Biochemist: What are we starting from?

Structural biologist: A nanobody against a RelE/StbE family mRNA interferase toxin, from a type II toxin-antitoxin system of Labrys. The structures and binding outcomes we discuss all come from computation, not measurement.

Biochemist: The target sequence is: MQVRWTTPALSDIEHIHAWHKPHSEHDAAKLVSRLRERAESLAALPKQGRPGRVAGTRELTVSGTSYLILYRLRGDYVDLLRVLHTRQQWPLKS

The starting nanobody, numbered sequentially along its chain, is: QVQLVETGGGLVQAGGSLRLSCATSGFDLRYYSAGWYRQAPGKERELVASIGVLGNTKYADSVKGRFTISRDNAKNTISLEMNSLKPDDTAVYYCNIFDNLHRPSHNWGQGTQVTVSS

A model of the two together, with the target as the first chain:
């Protein structure tokens, strides 16, 4: 199957990189590389993720990280929808 | 184009309840985190409840145990059930969606007025 990156999923990757970069640029790059590699593996093994909590989606947990890939299968395509942290963060801090 | 329409506000006595509804259109609600904000006169808009893409919820301390956020992706709606209302809950209430940096979109609705009398 062919993997397609939606704009939100690409933006998620960029923001994950920016979040980690101040701690370690090397570790941020390594994390993003692993997330991309696991996402691209869905071309060969599209059903390796579990049925998702969002109807019509699947979830692939990326081992060794706190992230998962939200995706869906559409015809010959794997649509990458989001790259999410496994815990929702509170958007506002006081 | 993103649209958010808030309804369900009104005048209620302290201790009362209201249910707010947010109708969304112009995007697929399934893939976005969302929340309810409020703005009292002379104050900044504040987030009071949020619900993530995966359904997990979080609340401001001032409303915990009294407010419940929910979403119905099939109906493109976000709801806020408000119980045990206090005069301090008086505000205009707004819904919005978040980007992945947890920033609200620029597409605010008109809001819905909630007035709690003592």
């Amino acid at each position: 199957m062919q993997v397609r990156w939606t704009t939100p999923a690409l933006s998620d990757i960029e923001h994950i990189h920016a979040w980690h970069k101040p701690h370690s640029e090397h570790d941020a790059a390594k994390l993003v590389s692993r997330l991309r590699e696991r996402a691209e593996s869905l071309a060969a093994l599209p059903k390796q993720g579990r049925p998702g909590r969002v109807a019509g989606t699947r979830e692939l947990t990326v081992s060794g990280t706190s992230y998962l890939i939200l995706y869906r299968l559409r015809g010959d395509y794997v649509d990458l929808l989001r790259v999410l942290h496994t815990r929702q963060q509170w958007p506002l801090k006081s | 184009q993103v649209q958010l329409v808030e309804t369900g506000g009104g005048l209620v006595q302290a201790g009362g309840s209201l249910r707010l509804s947010c109708a969304t259109s112009g995007f697929d609600l399934r893939y976005y985190s969302a929340g309810w904000y409020r703005q009292a006169p002379g104050k900044e808009r504040e987030l009071v409840a949020s619900i993530g893409v995966l359904g997990n919820t979080k609340y401001a301390d001032s409303v915990k145990g009294r407010f419940t956020i929910s979403r119905d992706n099939a109906k493109n709606t976000i709801s806020l059930e408000m119980n045990s209302l206090k005069p301090d809950d008086t505000a205009v209430y707004y819904c919005n969606i978040f980007d992945n940096l947890h920033r609200p979109s620029h597409n605010w609705g008109q809001g819905t007025q909630v007035t709690v009398s003592s």

How does it sit?

Structural biologist: In CDR1, Y31 hydrogen bonds to target R72, rests on L81 and makes a backbone hydrogen bond to R82, while R30 lies against target V54. CDR2's V53 and L54 cover target L84. CDR3's N100 and L101 meet the helix carrying D12 and H15. Binder L47, K58, F98 and H102 contact the target loop around W90 and P91.

Biochemist: What does Y31S do in the first trial?

Structural biologist: The predicted effect is negative, with no reliable pose. Serine probably cannot replace the tyrosine's reach to target R72 and L81.

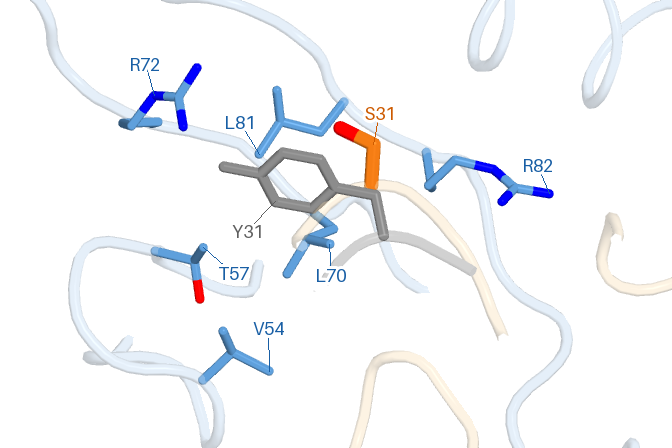
Y31S near target R72, L81 and R82, with the old side chain gray, the new one orange and target residues blue. The close-ups each come from a single predicted structure, whose polar contacts are dashed; the description keeps to bonds found in a majority of the models.

Biochemist: And G52Q, in CDR2?

Structural biologist: It comes out behind in the prediction and finds no convincing placement. Glycine only grazes target Q88, so contacts explain little; there may be no room for a side chain.

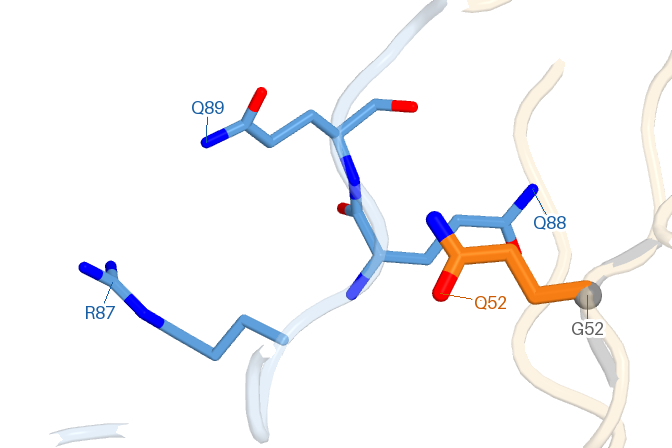
G52Q overlaid on the earlier pose, by target R87, Q88 and Q89.

Biochemist: What about N100D?

Structural biologist: A predicted loss, with the pose uncertain. Asparagine hydrogen bonds to target D12 and lies against H15. Aspartate would exchange a hydrogen bond donor for a negative charge, which D12 probably repels.

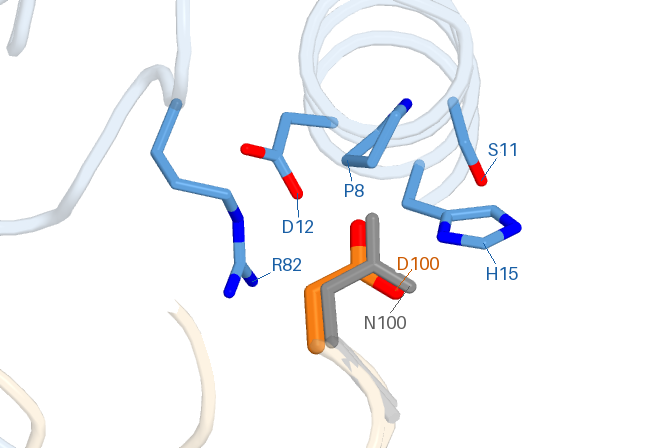
N100D overlaid on the earlier pose, by target D12 and H15.

Biochemist: How does L54Q fare?

Structural biologist: The modelled interaction gets weaker, and no dependable pose emerges. Leucine sits against target R53 and L84, where a polar amide is presumably a poor substitute.

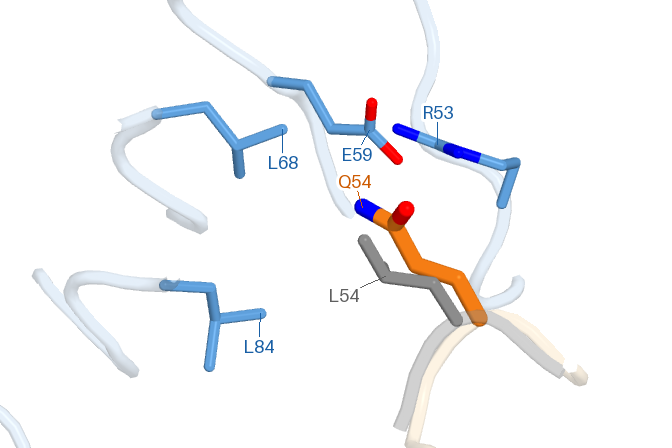
L54Q overlaid on the earlier pose, by target R53 and L84.

Biochemist: And its neighbour, with V53H?

Structural biologist: That is predicted to diminish binding, again without a trustworthy pose. Valine contacts target L84, and histidine may be too large or polar there.

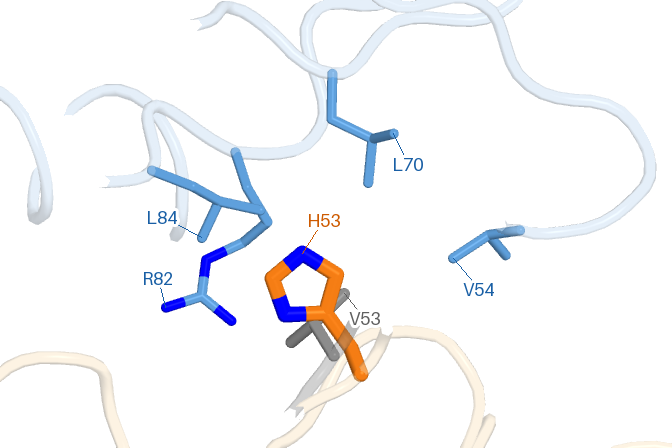
V53H overlaid on the earlier pose, by target L70 and L84.

Biochemist: What happens with K58R?

Structural biologist: The prediction is essentially unchanged, so the starting design remains the incumbent. Lysine lies against target W90, whereas arginine merely brushes Q88, Q89, W90 and L92. Binder L47 also loses contact with P91.

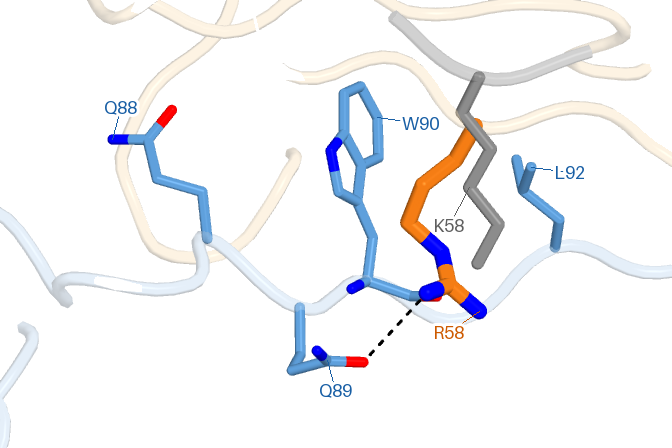
K58R beside target Q88, Q89, W90 and L92.

Biochemist: Back in CDR1, what of Y32K?

Structural biologist: It falls behind in the prediction, with no clear pose. Tyrosine only skims target P8 and R82, but a positive charge near that arginine could be unfavorable.

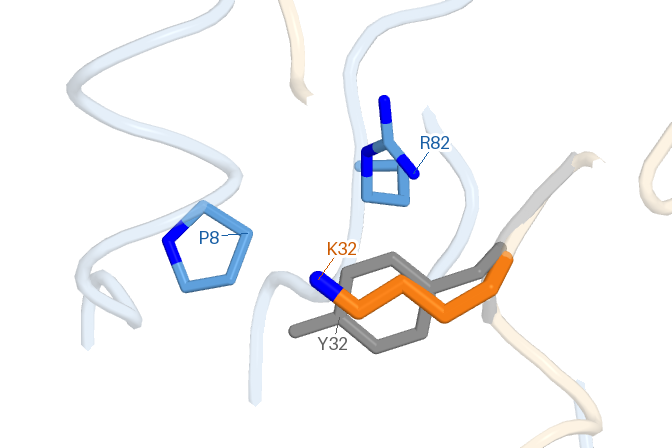
Y32K overlaid on the earlier pose, by target P8 and R82.

Biochemist: What about T57R/N100T together?

Structural biologist: A predicted gain, and the pair becomes the incumbent. Binder position 57 has no lasting target contact before or after. T100 gives up the hydrogen bond to target D12, but rests on D12 and I16 and bonds to the V83 backbone. Binder Y31 adds contact with R82, while R30 leaves V54. The threonine is the more visible change, but neither mutation is isolated.

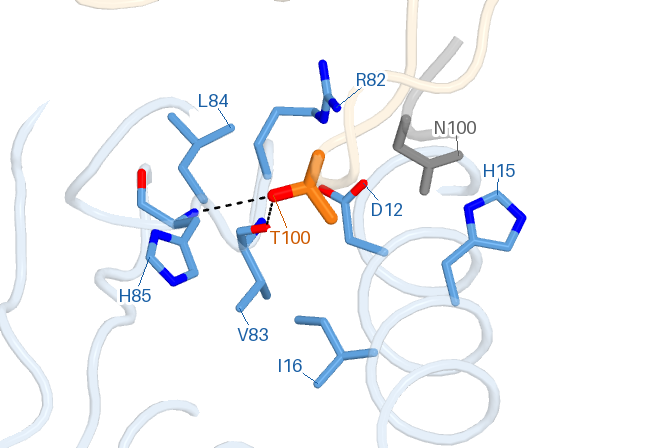
N100T among target D12, H15, I16 and V83.

Biochemist: On that background, what does Y31D do?

Structural biologist: The predicted effect is strongly negative, with no credible pose. Aspartate might seem suited to target R72 and R82, but it probably cannot replace the ring's contact with L81 and R82, and burying a charge is costly.

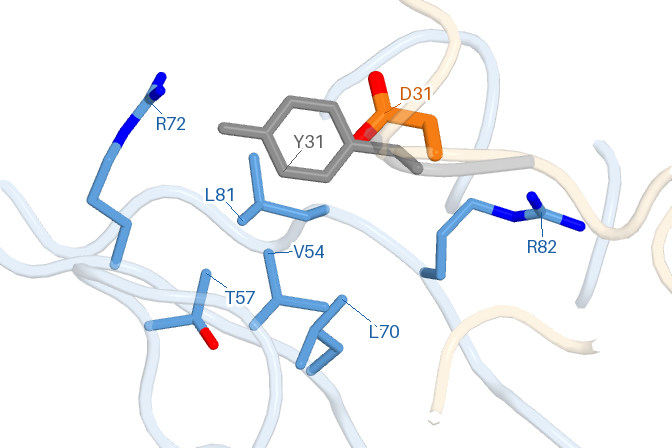
Y31D overlaid on the earlier pose, by target R72, L81 and R82.

Biochemist: And R30I?

Structural biologist: It is predicted to boost binding greatly and becomes the incumbent. Arginine sat near target R72, positive against positive. Isoleucine instead settles on target T57 and L81, the pose shifts, and binder D28 forms a salt bridge with R72. Binder Y31 picks up T6 and P8, although its side-chain contact with R82 goes, as do L47's with W90 and N56's hydrogen bond to Q88. Replacing repulsion with nonpolar contact and a charge pair plausibly outweighs those losses.

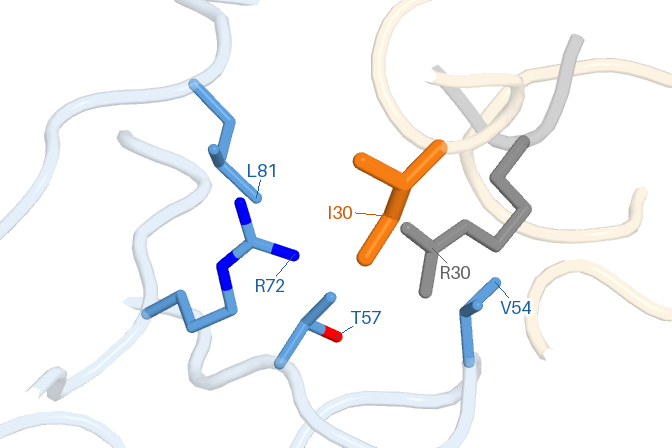
R30I among target V54, T57, R72 and L81.

Biochemist: What does Y31S do with I30 present?

Structural biologist: This time it comes out ahead in the prediction and is kept. Serine gives up target T6 and L81 but retains P8 and the backbone hydrogen bond to R82. With binder I30 covering L81 and D28 engaging R72, the ring's original jobs seem taken care of, though the contacts don't show why serine is actually preferred. The same mutation can reverse its effect when a neighbour changes.

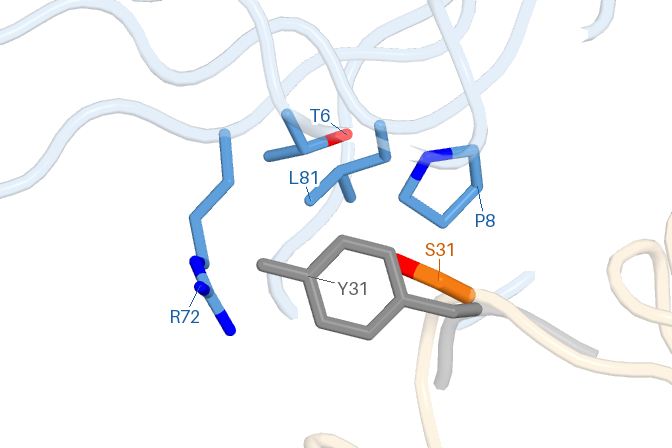
Y31S near target T6, P8, R72 and L81.

Biochemist: How about V53W?

Structural biologist: A large predicted loss, leaving no reliable pose. Valine now nestles against target L70 and L84, and tryptophan is probably too bulky, despite being hydrophobic.

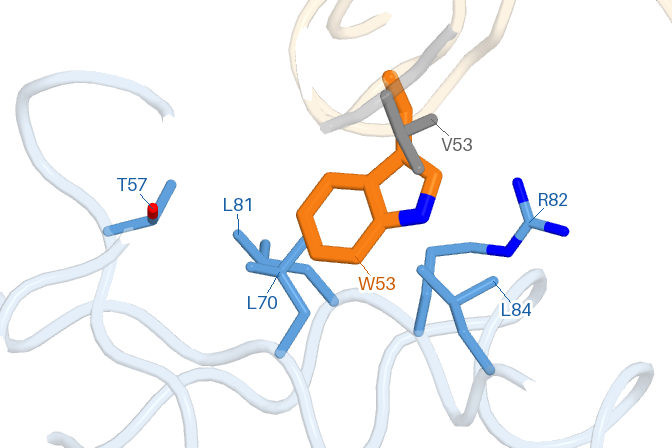
V53W overlaid on the earlier pose, by target L70 and L84.

Biochemist: What comes of I30R/S31F/T100N/L101I?

Structural biologist: The modelled interaction gets much weaker. The pose shifts, R30 is again near target R72, and D28's salt bridge disappears. F31 lies on target V54, T57 and L81. In the incumbent, T100 contacts P8, S11 and R82 and hydrogen bonds to H15; asparagine bonds instead to D12 and the V83 backbone. I101 keeps H15, but binder Y32 loses P8 and V53 loses L70. Renewed repulsion is a likely contributor, though the mutations cannot be separated.

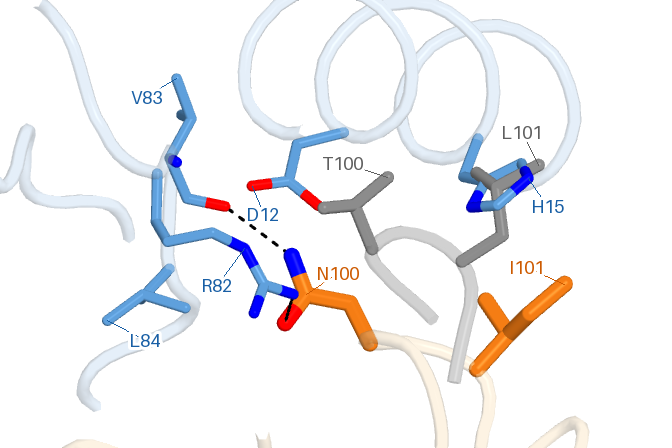
T100N/L101I by target D12, H15 and V83, with the old binder overlaid on the new pose.

Biochemist: And H102Q, in CDR3?

Structural biologist: The predicted effect is neutral, and the incumbent stays. Histidine has no persistent contact in this pose, and glutamine just grazes target Q88 and W90. Binder N56 gains W90, while T100 loses its hydrogen bond to H15.

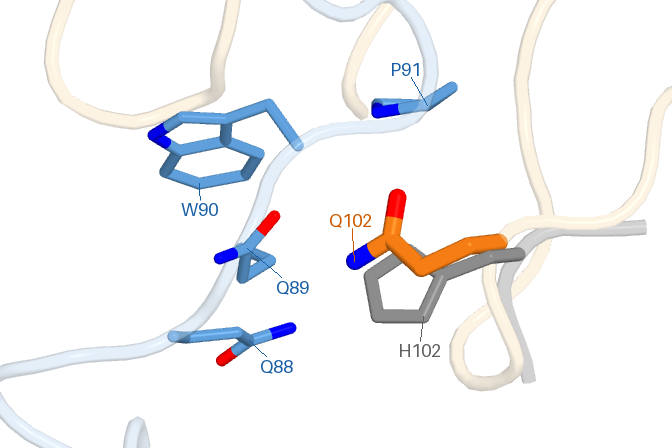
H102Q near target Q88, W90 and P91.

Biochemist: What does V53I do?

Structural biologist: It comes out behind in the prediction. Isoleucine contacts target R82 instead of L70 and L84, and binder T100 loses R82, although N56 gains W90 and F98 gains P91. Every replacement tried here is larger than valine, which suggests a tight space.

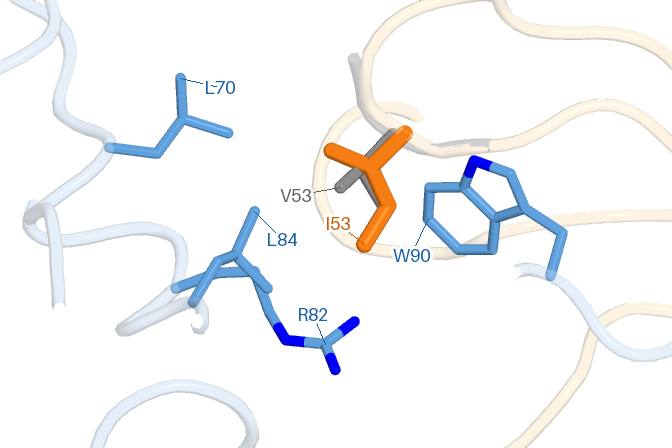
V53I among target L70, R82 and L84.

Biochemist: And Y32I/L101S?

Structural biologist: Together they are predicted to diminish binding sharply. I32 loses tyrosine's contact with target P8, and S101 hardly reaches H15, where leucine rested. Binder S31 moves from P8 to L81 and R82, and T100 loses R82. Both mutations loosen contact with the helix, so either or both could be responsible.

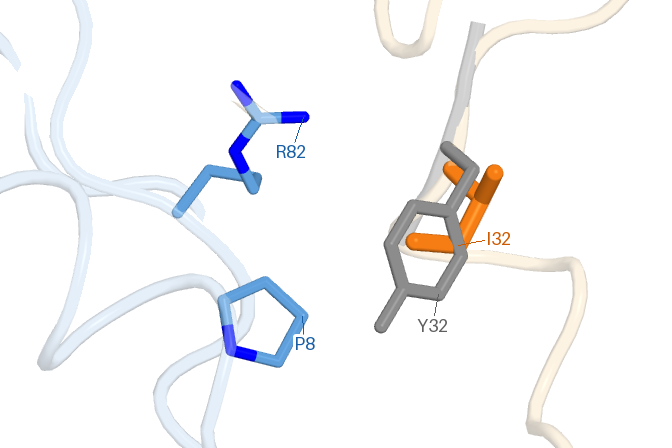
Y32I near target P8 and R82.

Biochemist: What about S50G/I51K/H102Q/R103K?

Structural biologist: The predicted effect is positive, and all are carried forward. None of the old residues has a stable target contact. Now G50 and K51 brush target W90, Q102 rests on P91 and K103 stays clear, while binder V53 loses L70. H102Q alone made little difference, so the gain appears to need something from the others, and these contacts don't say what.

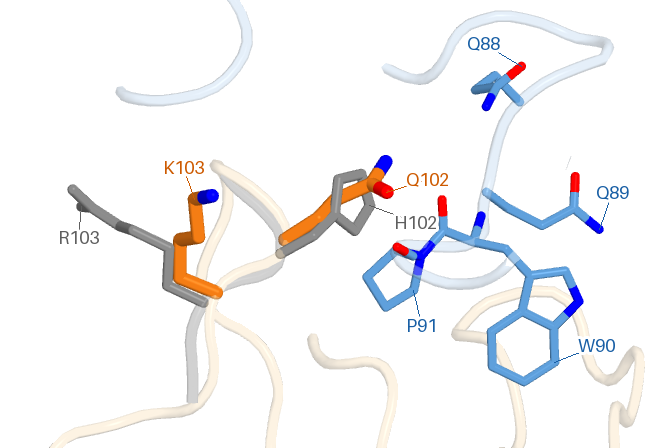
H102Q/R103K near target Q88, Q89, W90 and P91.

Biochemist: Which design is best overall?

Structural biologist: That one, carrying R30I/Y31S/S50G/I51K/T57R/N100T/H102Q/R103K. It comes out far ahead of the start in the prediction, with a confidently modelled interface. Its sequence is: QVQLVETGGGLVQAGGSLRLSCATSGFDLISYSAGWYRQAPGKERELVAGKGVLGNRKYADSVKGRFTISRDNAKNTISLEMNSLKPDDTAVYYCNIFDTLQKPSHNWGQGTQVTVSS

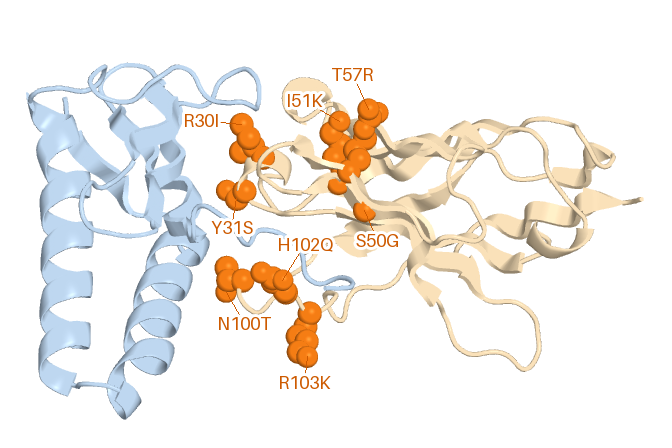
The final complex, with the target pale blue, the binder pale orange and side chains that differ from the start as orange spheres.

Biochemist: So what does this target want from a binder?

Structural biologist: Around target R72 and L81, the predictions favor a nonpolar residue such as I30, with an acidic D28 pairing with the arginine. Given those, a small S31 suits, keeping the backbone hydrogen bond to R82. They favor leucine at binder 54, against target R53, L70 and L84, with compact valine and glycine at 53 and 52.

On the helix, the preferred design puts Y32 on target P8, T100 on P8 and S11, and L101 on H15. Binder L47, K58, F98 and Q102 offer nonpolar surface to the loop at W90, P91 and L92, with some latitude at 58 and 102.

The predictions argue against positive charge at binder 30 or 32, aspartate at 31 or 100, a polar residue at 54, extra bulk at 52 or 53, and shrinking 32 and 101 together.